Student: The target is a nitroreductase family deazaflavin-dependent oxidoreductase from Gordonia, with this sequence: MAGYPPRNDTPDTPVLLPAPIERIVLGLQPVLGPIARRTPALATITHRGRVTGETFRTPVRAFRGDGVLAVAMIHGTTDWVRNILAAGAADVRLSGTQCHIVNPRVVPVGGDADGLPDAARKALRRSAVFVADIG

The starting design is a 71-residue minibinder: DDFDDDDFDDLIDLFGNPEFVSKFEKASEDAAENGGKEAIRRLAQIFFDFLKTLDPKKRRLAIAIAASAPF

Folding the sequences together gives this model.
Amino acid sequence: MAGYPPRNDTPDTPVLLPAPIERIVLGLQPVLGPIARRTPALATITHRGRVTGETFRTPVRAFRGDGVLAVAMIHGTTDWVRNILAAGAADVRLSGTQCHIVNPRVVPVGGDADGLPDAARKALRRSAVFVADIG
Amino acid sequence: DDFDDDDFDDLIDLFGNPEFVSKFEKASEDAAENGGKEAIRRLAQIFFDFLKTLDPKKRRLAIAIAASAPF
């Protein structure tokens, strides 16, 4: 059984990992959490569920540009992306510093990289990129 | 900046490699016969062993890819 809802994987926002690997990654989240906390490059996005209102904290590899935050959408249009698009804002802990992001948007794979950090521009070759302004 | 597009492409291609995928699938099948928590432990061992084969830059990127939760 695939580990993801198919709705995350679209032509514009593809899931990059094969379904068996993506399923295993999902199942390993309890182990990956402690590793993520020891990984300095990872940020944490705080977002709220659209239906339940429950608060979630999702580790991501975020790239900071001049006034923007970018995240490669390796797992497609996941719930954390959908939640932030619906809310219009989120809080992010990056490098030990809390910041607020607004104006969330998705740049589809191969899309316009103007104003994005170099890492995000390179990521657009294969993935969509979540982008927000740092408020 | 740790991110390198060559390392990113290499890791995505490695994750898609049939031999690598088969190792995880085989471990998953074996672990399912032994129980849920034991299955997670064995899959984690395979994943840790994989991470140990990577240079430090690729290892950090692999963790970032995997730790970005799909929810």

How does it sit on the target?

Tutor: Its first helix brings Asp5, Asp9 and Asp13 to the target's Arg125 and Arg126. Binder Phe15, Phe20, Phe24, Phe47 and Phe48 cover a hydrophobic stretch from target Leu17 to Ile35, while the fourth helix and tail reach target Gln29, His75 and Leu26. All structures and binding effects here are model predictions, and experiments might disagree.

Student: The first step is F3L, in the opening loop. What happens?

Tutor: It is predicted to be neutral. Phe3 lies against target Phe63 and Ala119, whereas leucine meets target Arg61, apparently an even exchange. The starting design remains the parent, the best design so far, on which each step builds.

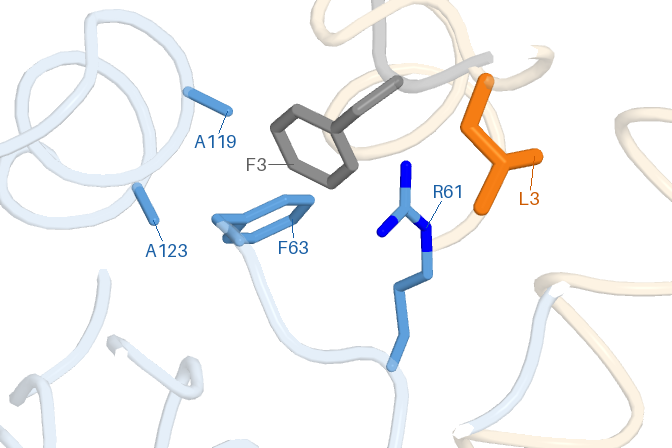
F3L is shown with the old side chain gray, the new one orange, and target Arg61, Phe63 and Ala119 blue. The close-ups each come from a single predicted structure, whose polar contacts are dashed; some don't hold up in repeat predictions, and the text doesn't count them.

Student: What about S68Q, in the tail?

Tutor: That is also predicted to be neutral and is not kept. Serine's backbone hydrogen bond to target His75 gives way to glutamine resting against His75 and Val60, so added surface may offset the lost bond.

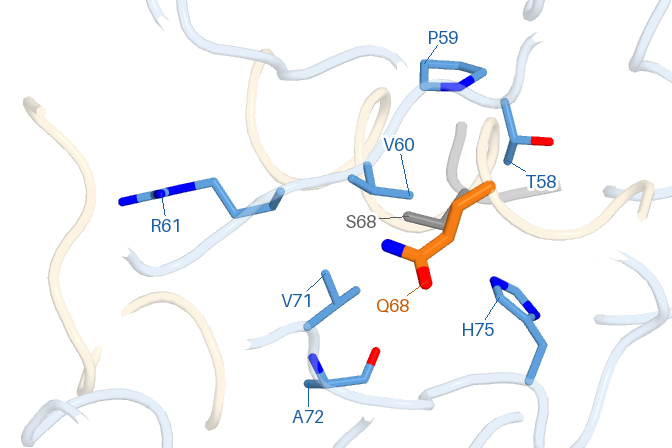
S68Q appears near target Val60 and His75.

Student: And A69M, next door?

Tutor: The prediction is neutral, so the parent stays. Alanine only grazes the target, while methionine reaches its Glu22, Val25, Leu26 and His75. More contact does not automatically improve a design.

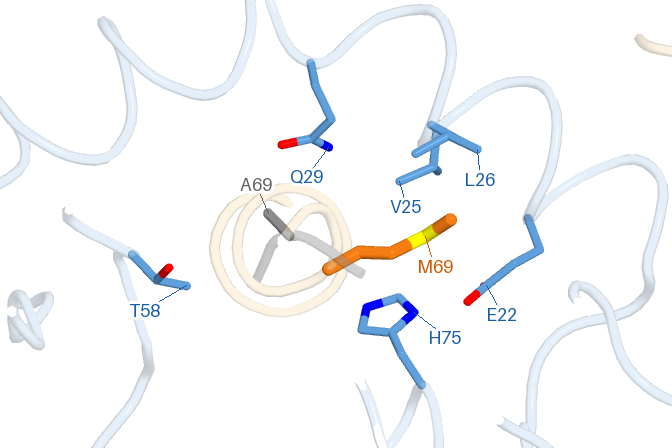
A69M is shown with target Glu22, Val25, Leu26 and His75.

Student: What if F3W comes with I12E in the first helix and E25R in the second?

Tutor: The trio is predicted to be deleterious and is dropped. No reliable pose emerges. In the parent, Ile12 touches target Leu16 and Arg126, and Glu25 touches target Pro20. A charge beside Leu16 could be costly, but the substitutions cannot be judged separately.

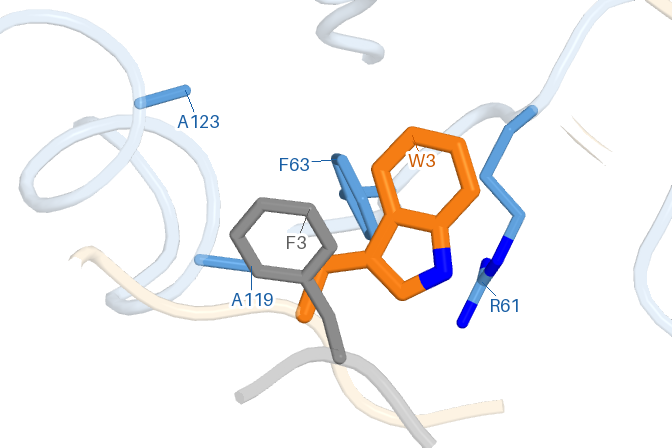
F3W, with the variant laid onto the parent's pose, is shown near target Arg61, Phe63 and Ala119.

Student: And F3W with F24L in the second helix and A66L in the fourth?

Tutor: This set is predicted to be neutral, leaving the parent unchanged. Trp3 lies against target Arg61 and Phe63. Both leucines preserve existing target contacts, Leu24 with Ile21 and Ile24, and Leu66 with Val25 and Gln29. Tryptophan being tolerated here suggests that the previous loss involves I12E or E25R.

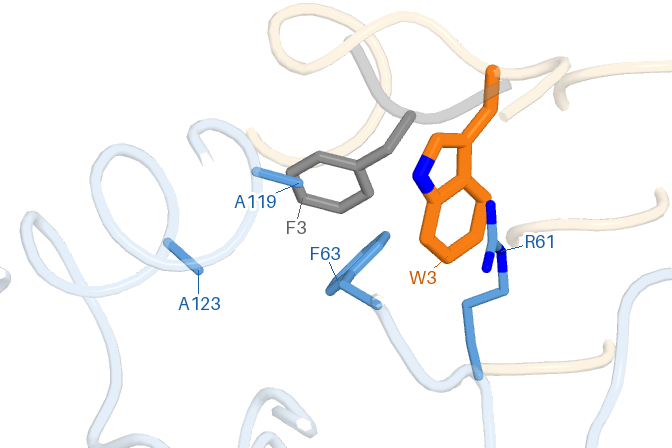
F3W appears beside target Arg61 and Phe63.

Student: How does F15E fare, in the first helix?

Tutor: It is predicted to be deleterious, so Phe15 stays. The ring covers target Leu17 and Ile21, and with glutamate the binder cannot be placed with confidence. That oily patch probably cannot compensate for stripping water from a carboxylate.

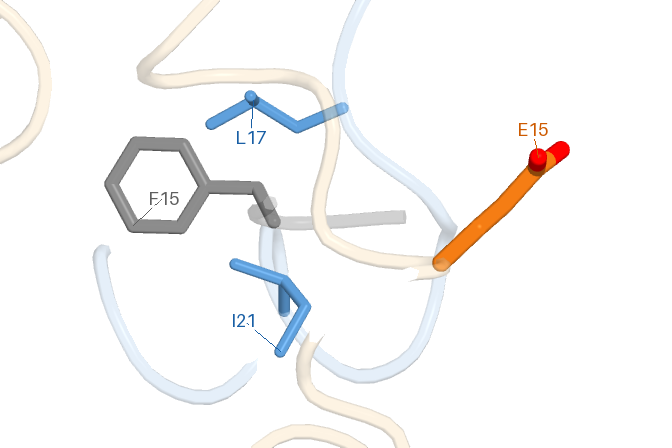
F15E, with the variant laid onto the parent's pose, is shown with target Leu17 and Ile21.

Student: What does F48W do in the third helix?

Tutor: It comes out neutral in the prediction and is set aside. Phe48 touches target Val31 and Ile35, while tryptophan finds no consistent partner, so this contact looks dispensable.

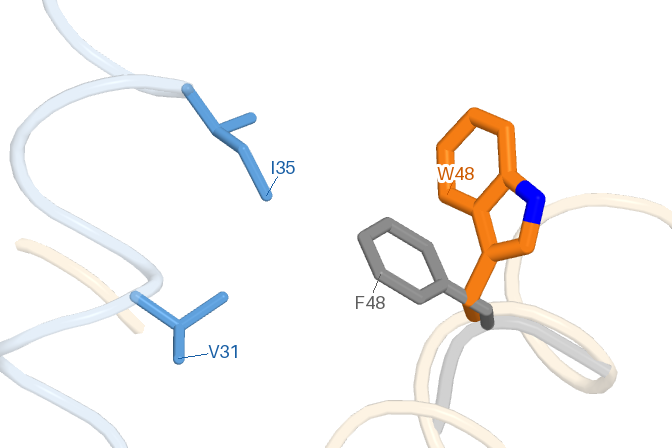
F48W is shown with target Val31 and Ile35.

Student: And D13E, in the first helix?

Tutor: This substitution is predicted to be deleterious and is discarded. Asp13 forms a salt bridge with target Arg126, but the glutamate variant has no dependable pose. Since the charge is unchanged, side-chain length probably matters.

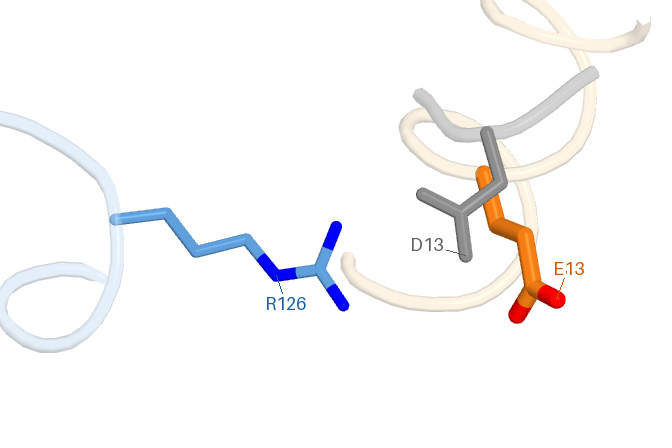
D13E appears with target Arg126.

Student: What about F24G, in the second helix?

Tutor: It is predicted to be beneficial, and this variant becomes the parent. Phe24 rests on target Ile21 and Ile24, which glycine hardly reaches. Elsewhere, binder Ala64 gains target Leu42, and binder Phe8 leaves target Leu16. Removing bulk may let the binder settle differently, but the contacts do not really explain the gain.

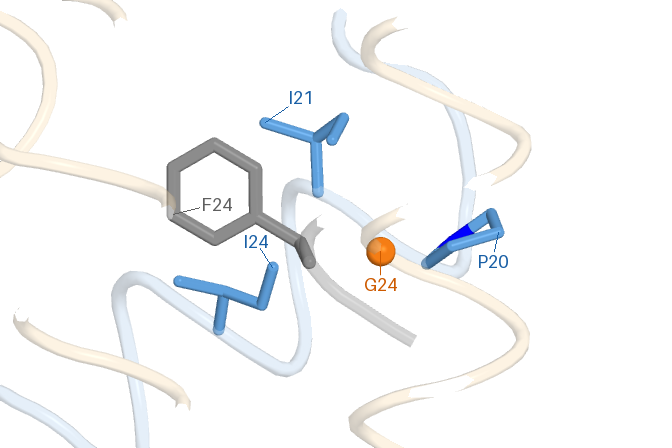
F24G is shown with target Pro20, Ile21 and Ile24.

Student: On that parent, what does F8E do in the first helix?

Tutor: The prediction is beneficial, and it is carried forward. Phe8 sits against target Ala72, Ile74 and Ala123. Glutamate keeps Ile74 and adds a salt bridge to target Arg61. Binder Asp5 also pairs with Arg61, and binder Asp6 with target Lys122. Unlike position 15, this site has a positive partner within reach, which likely explains why an acid suits it.

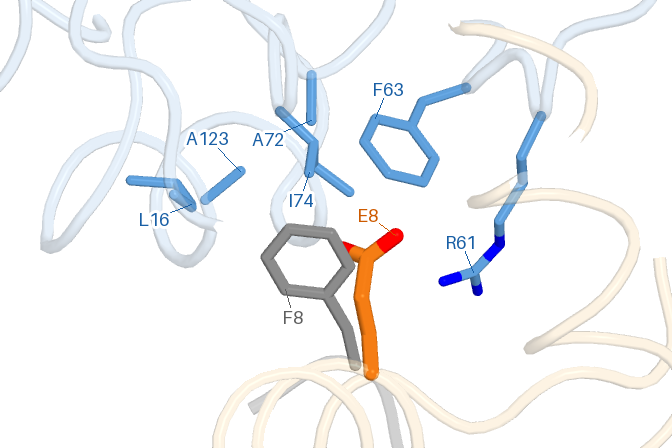
F8E appears among target Arg61, Ala72, Ile74 and Ala123.

Student: How about F3L, F15M and A69P together?

Tutor: Together they are predicted to be beneficial, and all three enter the parent. Leu3 largely releases the target's Ala41, Leu42 and Arg61, which Phe3 holds at this stage. Met15 keeps target Leu17 but loses Ile21. In the tail, Pro69 trades alanine's contacts with target Leu26 and His75 for Gln29, Thr58 and Pro59. Proline may stiffen the tail in a useful shape, though no single substitution can take the credit.

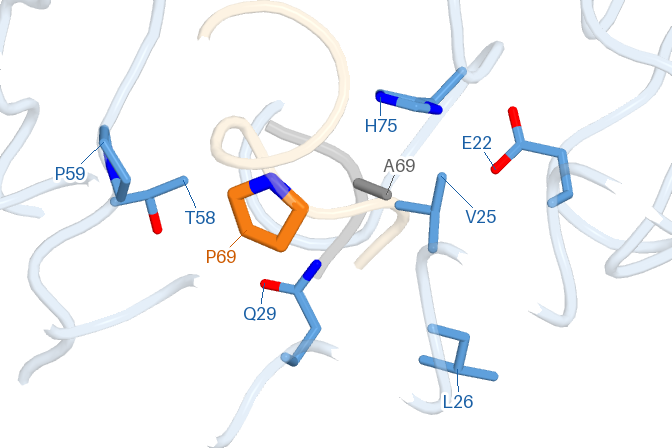
A69P is shown with target Leu26, Gln29, Thr58, Pro59 and His75.

Student: What follows from I12L, in the first helix?

Tutor: A neutral result is predicted, so Ile12 stays. Leucine retains target Arg126 and loses Leu16, suggesting some latitude in hydrophobic shape.

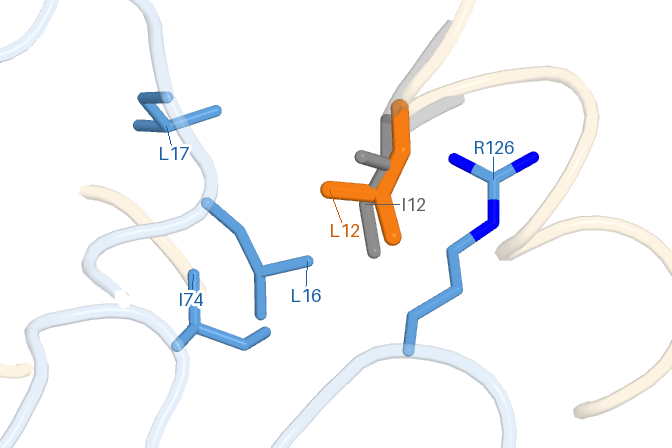
I12L appears near target Leu16 and Arg126.

Student: And D9P, in the same helix?

Tutor: It is predicted to be neutral and is not adopted. Asp9 makes salt bridges to target Arg125 and Arg126, plus a backbone hydrogen bond to the latter, while proline makes no lasting contact. The contacts do not explain why that loss costs so little.

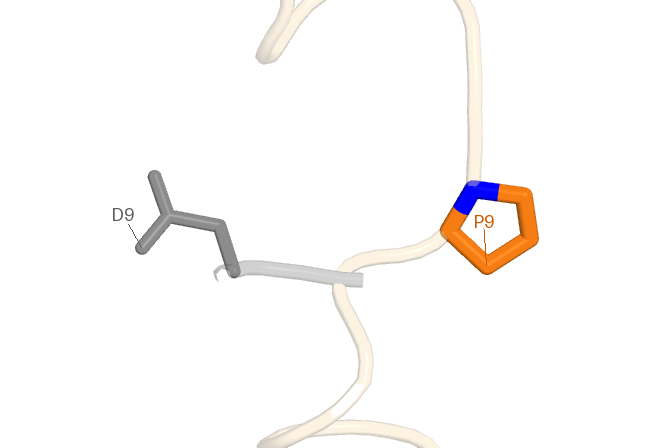
D9P is shown with the parent laid onto the new pose and no target residue close enough to draw.

Student: What does F71Q do at the tip of the tail?

Tutor: Its predicted effect is neutral, and the parent stands. Phe71 leans on target Leu26 and Gln29. Glutamine keeps Leu26, and its backbone hydrogen-bonds to that of target Asp79, so the ring seems unnecessary.

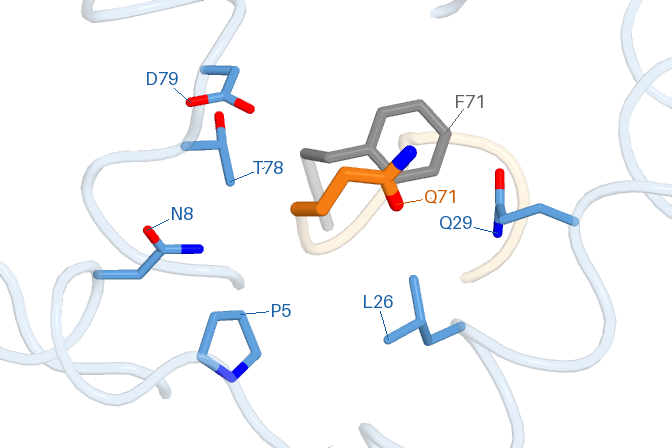
F71Q appears with target Leu26, Gln29 and Asp79.

Student: Suppose D5E, I40M and A67P come together, in the first, third and fourth helices?

Tutor: That step is predicted to be strongly deleterious and is rejected. Yet each residue gains target contacts: Glu5 adds Ala119 to Lys122, Met40 settles on Gly27 and Leu28, and Pro67 adds Leu32 to Ala36. Meanwhile, binder Pro69 and Pro70 lose target Pro59 and Val25, respectively. Proline lacks the amide hydrogen a helix uses, so Pro67 may distort the approach to the tail, but its effect is not isolated.

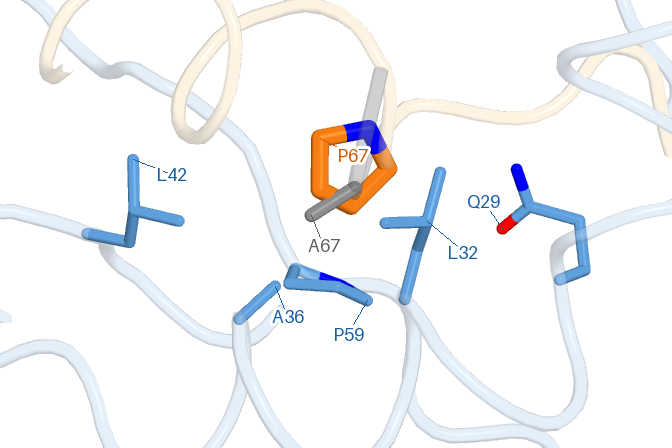
A67P is shown near target Leu32, Ala36 and Pro59.

Student: What about D9W and M15Y in the first helix, with I65N in the fourth?

Tutor: The combination is predicted to be deleterious, so none is kept. Trp9 replaces aspartate's salt bridges with packing against target Leu16, Ala123 and Arg126. Tyr15 adds target Ile21 to Leu17. Asn65 still touches target Ile74 but loses the backbone hydrogen bond to His75. Since D9P loses the same salt bridges harmlessly, their loss alone is an unlikely explanation.

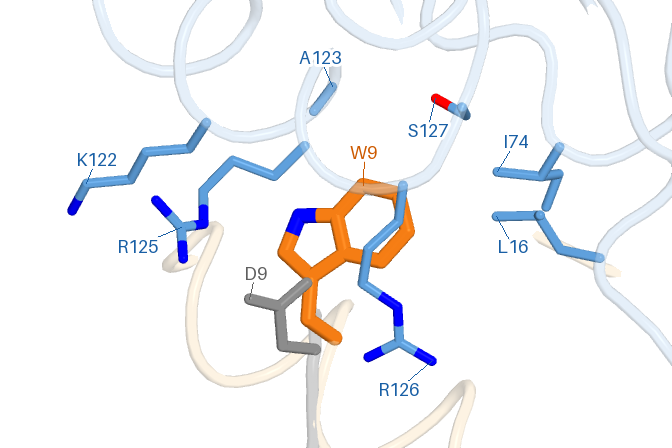
D9W appears among target Leu16, Ala123, Arg125 and Arg126.

Student: And A44V, in the third helix?

Tutor: The prediction is neutral, and Ala44 remains. Alanine only brushes target Leu28, whereas valine engages Leu28 and Val31. Binder Ala64 loses target Leu42, perhaps cancelling the gain.

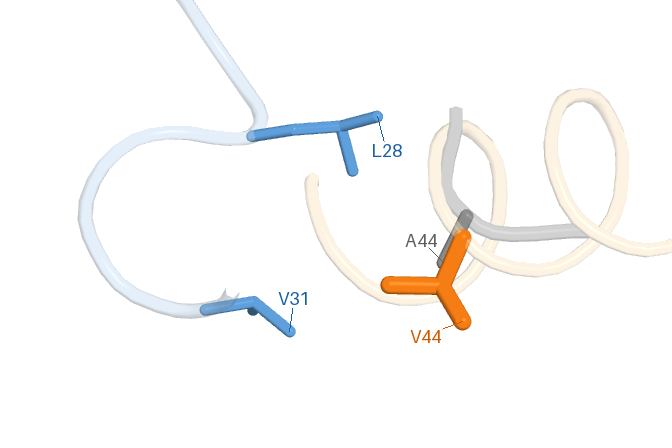
A44V is shown with target Leu28 and Val31.

Student: What happens with I46F, in the third helix, plus F71Q?

Tutor: The pair is predicted to be beneficial and is kept. Ile46 scarcely reaches target Ile24, but Phe46 covers both Ile21 and Ile24. Gln71 again keeps target Leu26 and gains the backbone bond to Asp79. F71Q alone is neutral on this parent, which points to the new ring on that hydrophobic patch, by itself or in concert with Gln71.

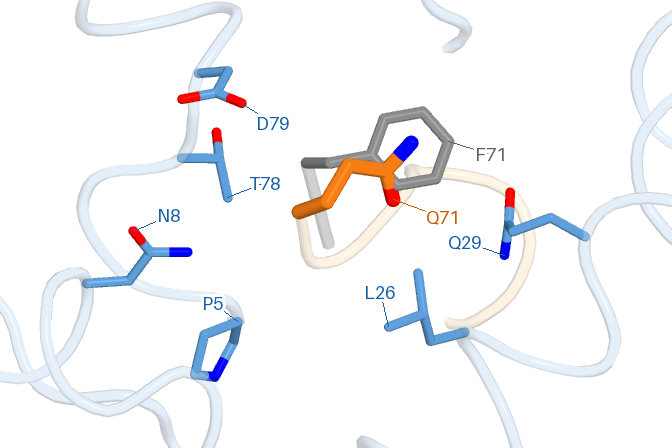
F71Q is shown near target Leu26, Gln29 and Asp79.

Student: Which design is best overall?

Tutor: The one carrying F3L, F8E, F15M, F24G, I46F, A69P and F71Q, which is predicted to be far better than the start and has a confidently modelled interface: DDLDDDDEDDLIDLMGNPEFVSKGEKASEDAAENGGKEAIRRLAQFFFDFLKTLDPKKRRLAIAIAASPPQ

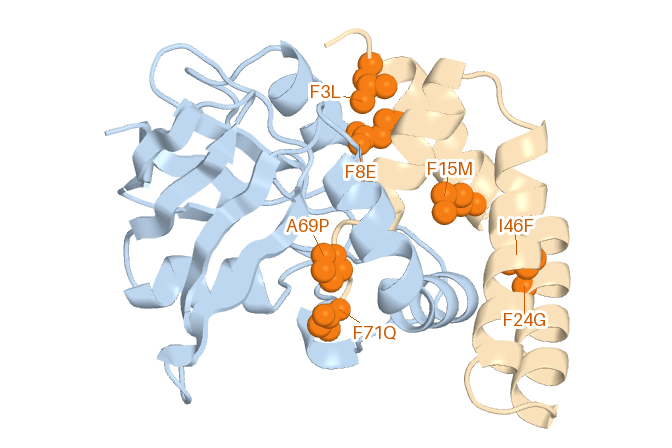
The final complex has the target pale blue, the binder pale orange, and side chains that differ from the start as orange spheres.

Student: So what does this target want from a binder?

Tutor: The predictions favor acids facing its basic patch, especially binder Glu8 at target Arg61 and the short Asp13 at target Arg126. Along the target's hydrophobic stretch, they favor nonpolar binder residues: Ile12 or leucine, Met15 or phenylalanine, and Phe46, with glycine at position 24. In the best design, binder Ile65, Ala66 and Pro69 hold the fourth helix and tail against target Ile74, His75, Gln29 and Pro59. Binder positions 3, 48, 68 and 71 look more forgiving.

The predictions argue against glutamate at 15 or 13. Glutamate at 12, asparagine at 65 and proline at 67 are also suspect, though each appears only alongside other substitutions. Matching charge and shape to the local surface seems to matter more than simply adding contacts.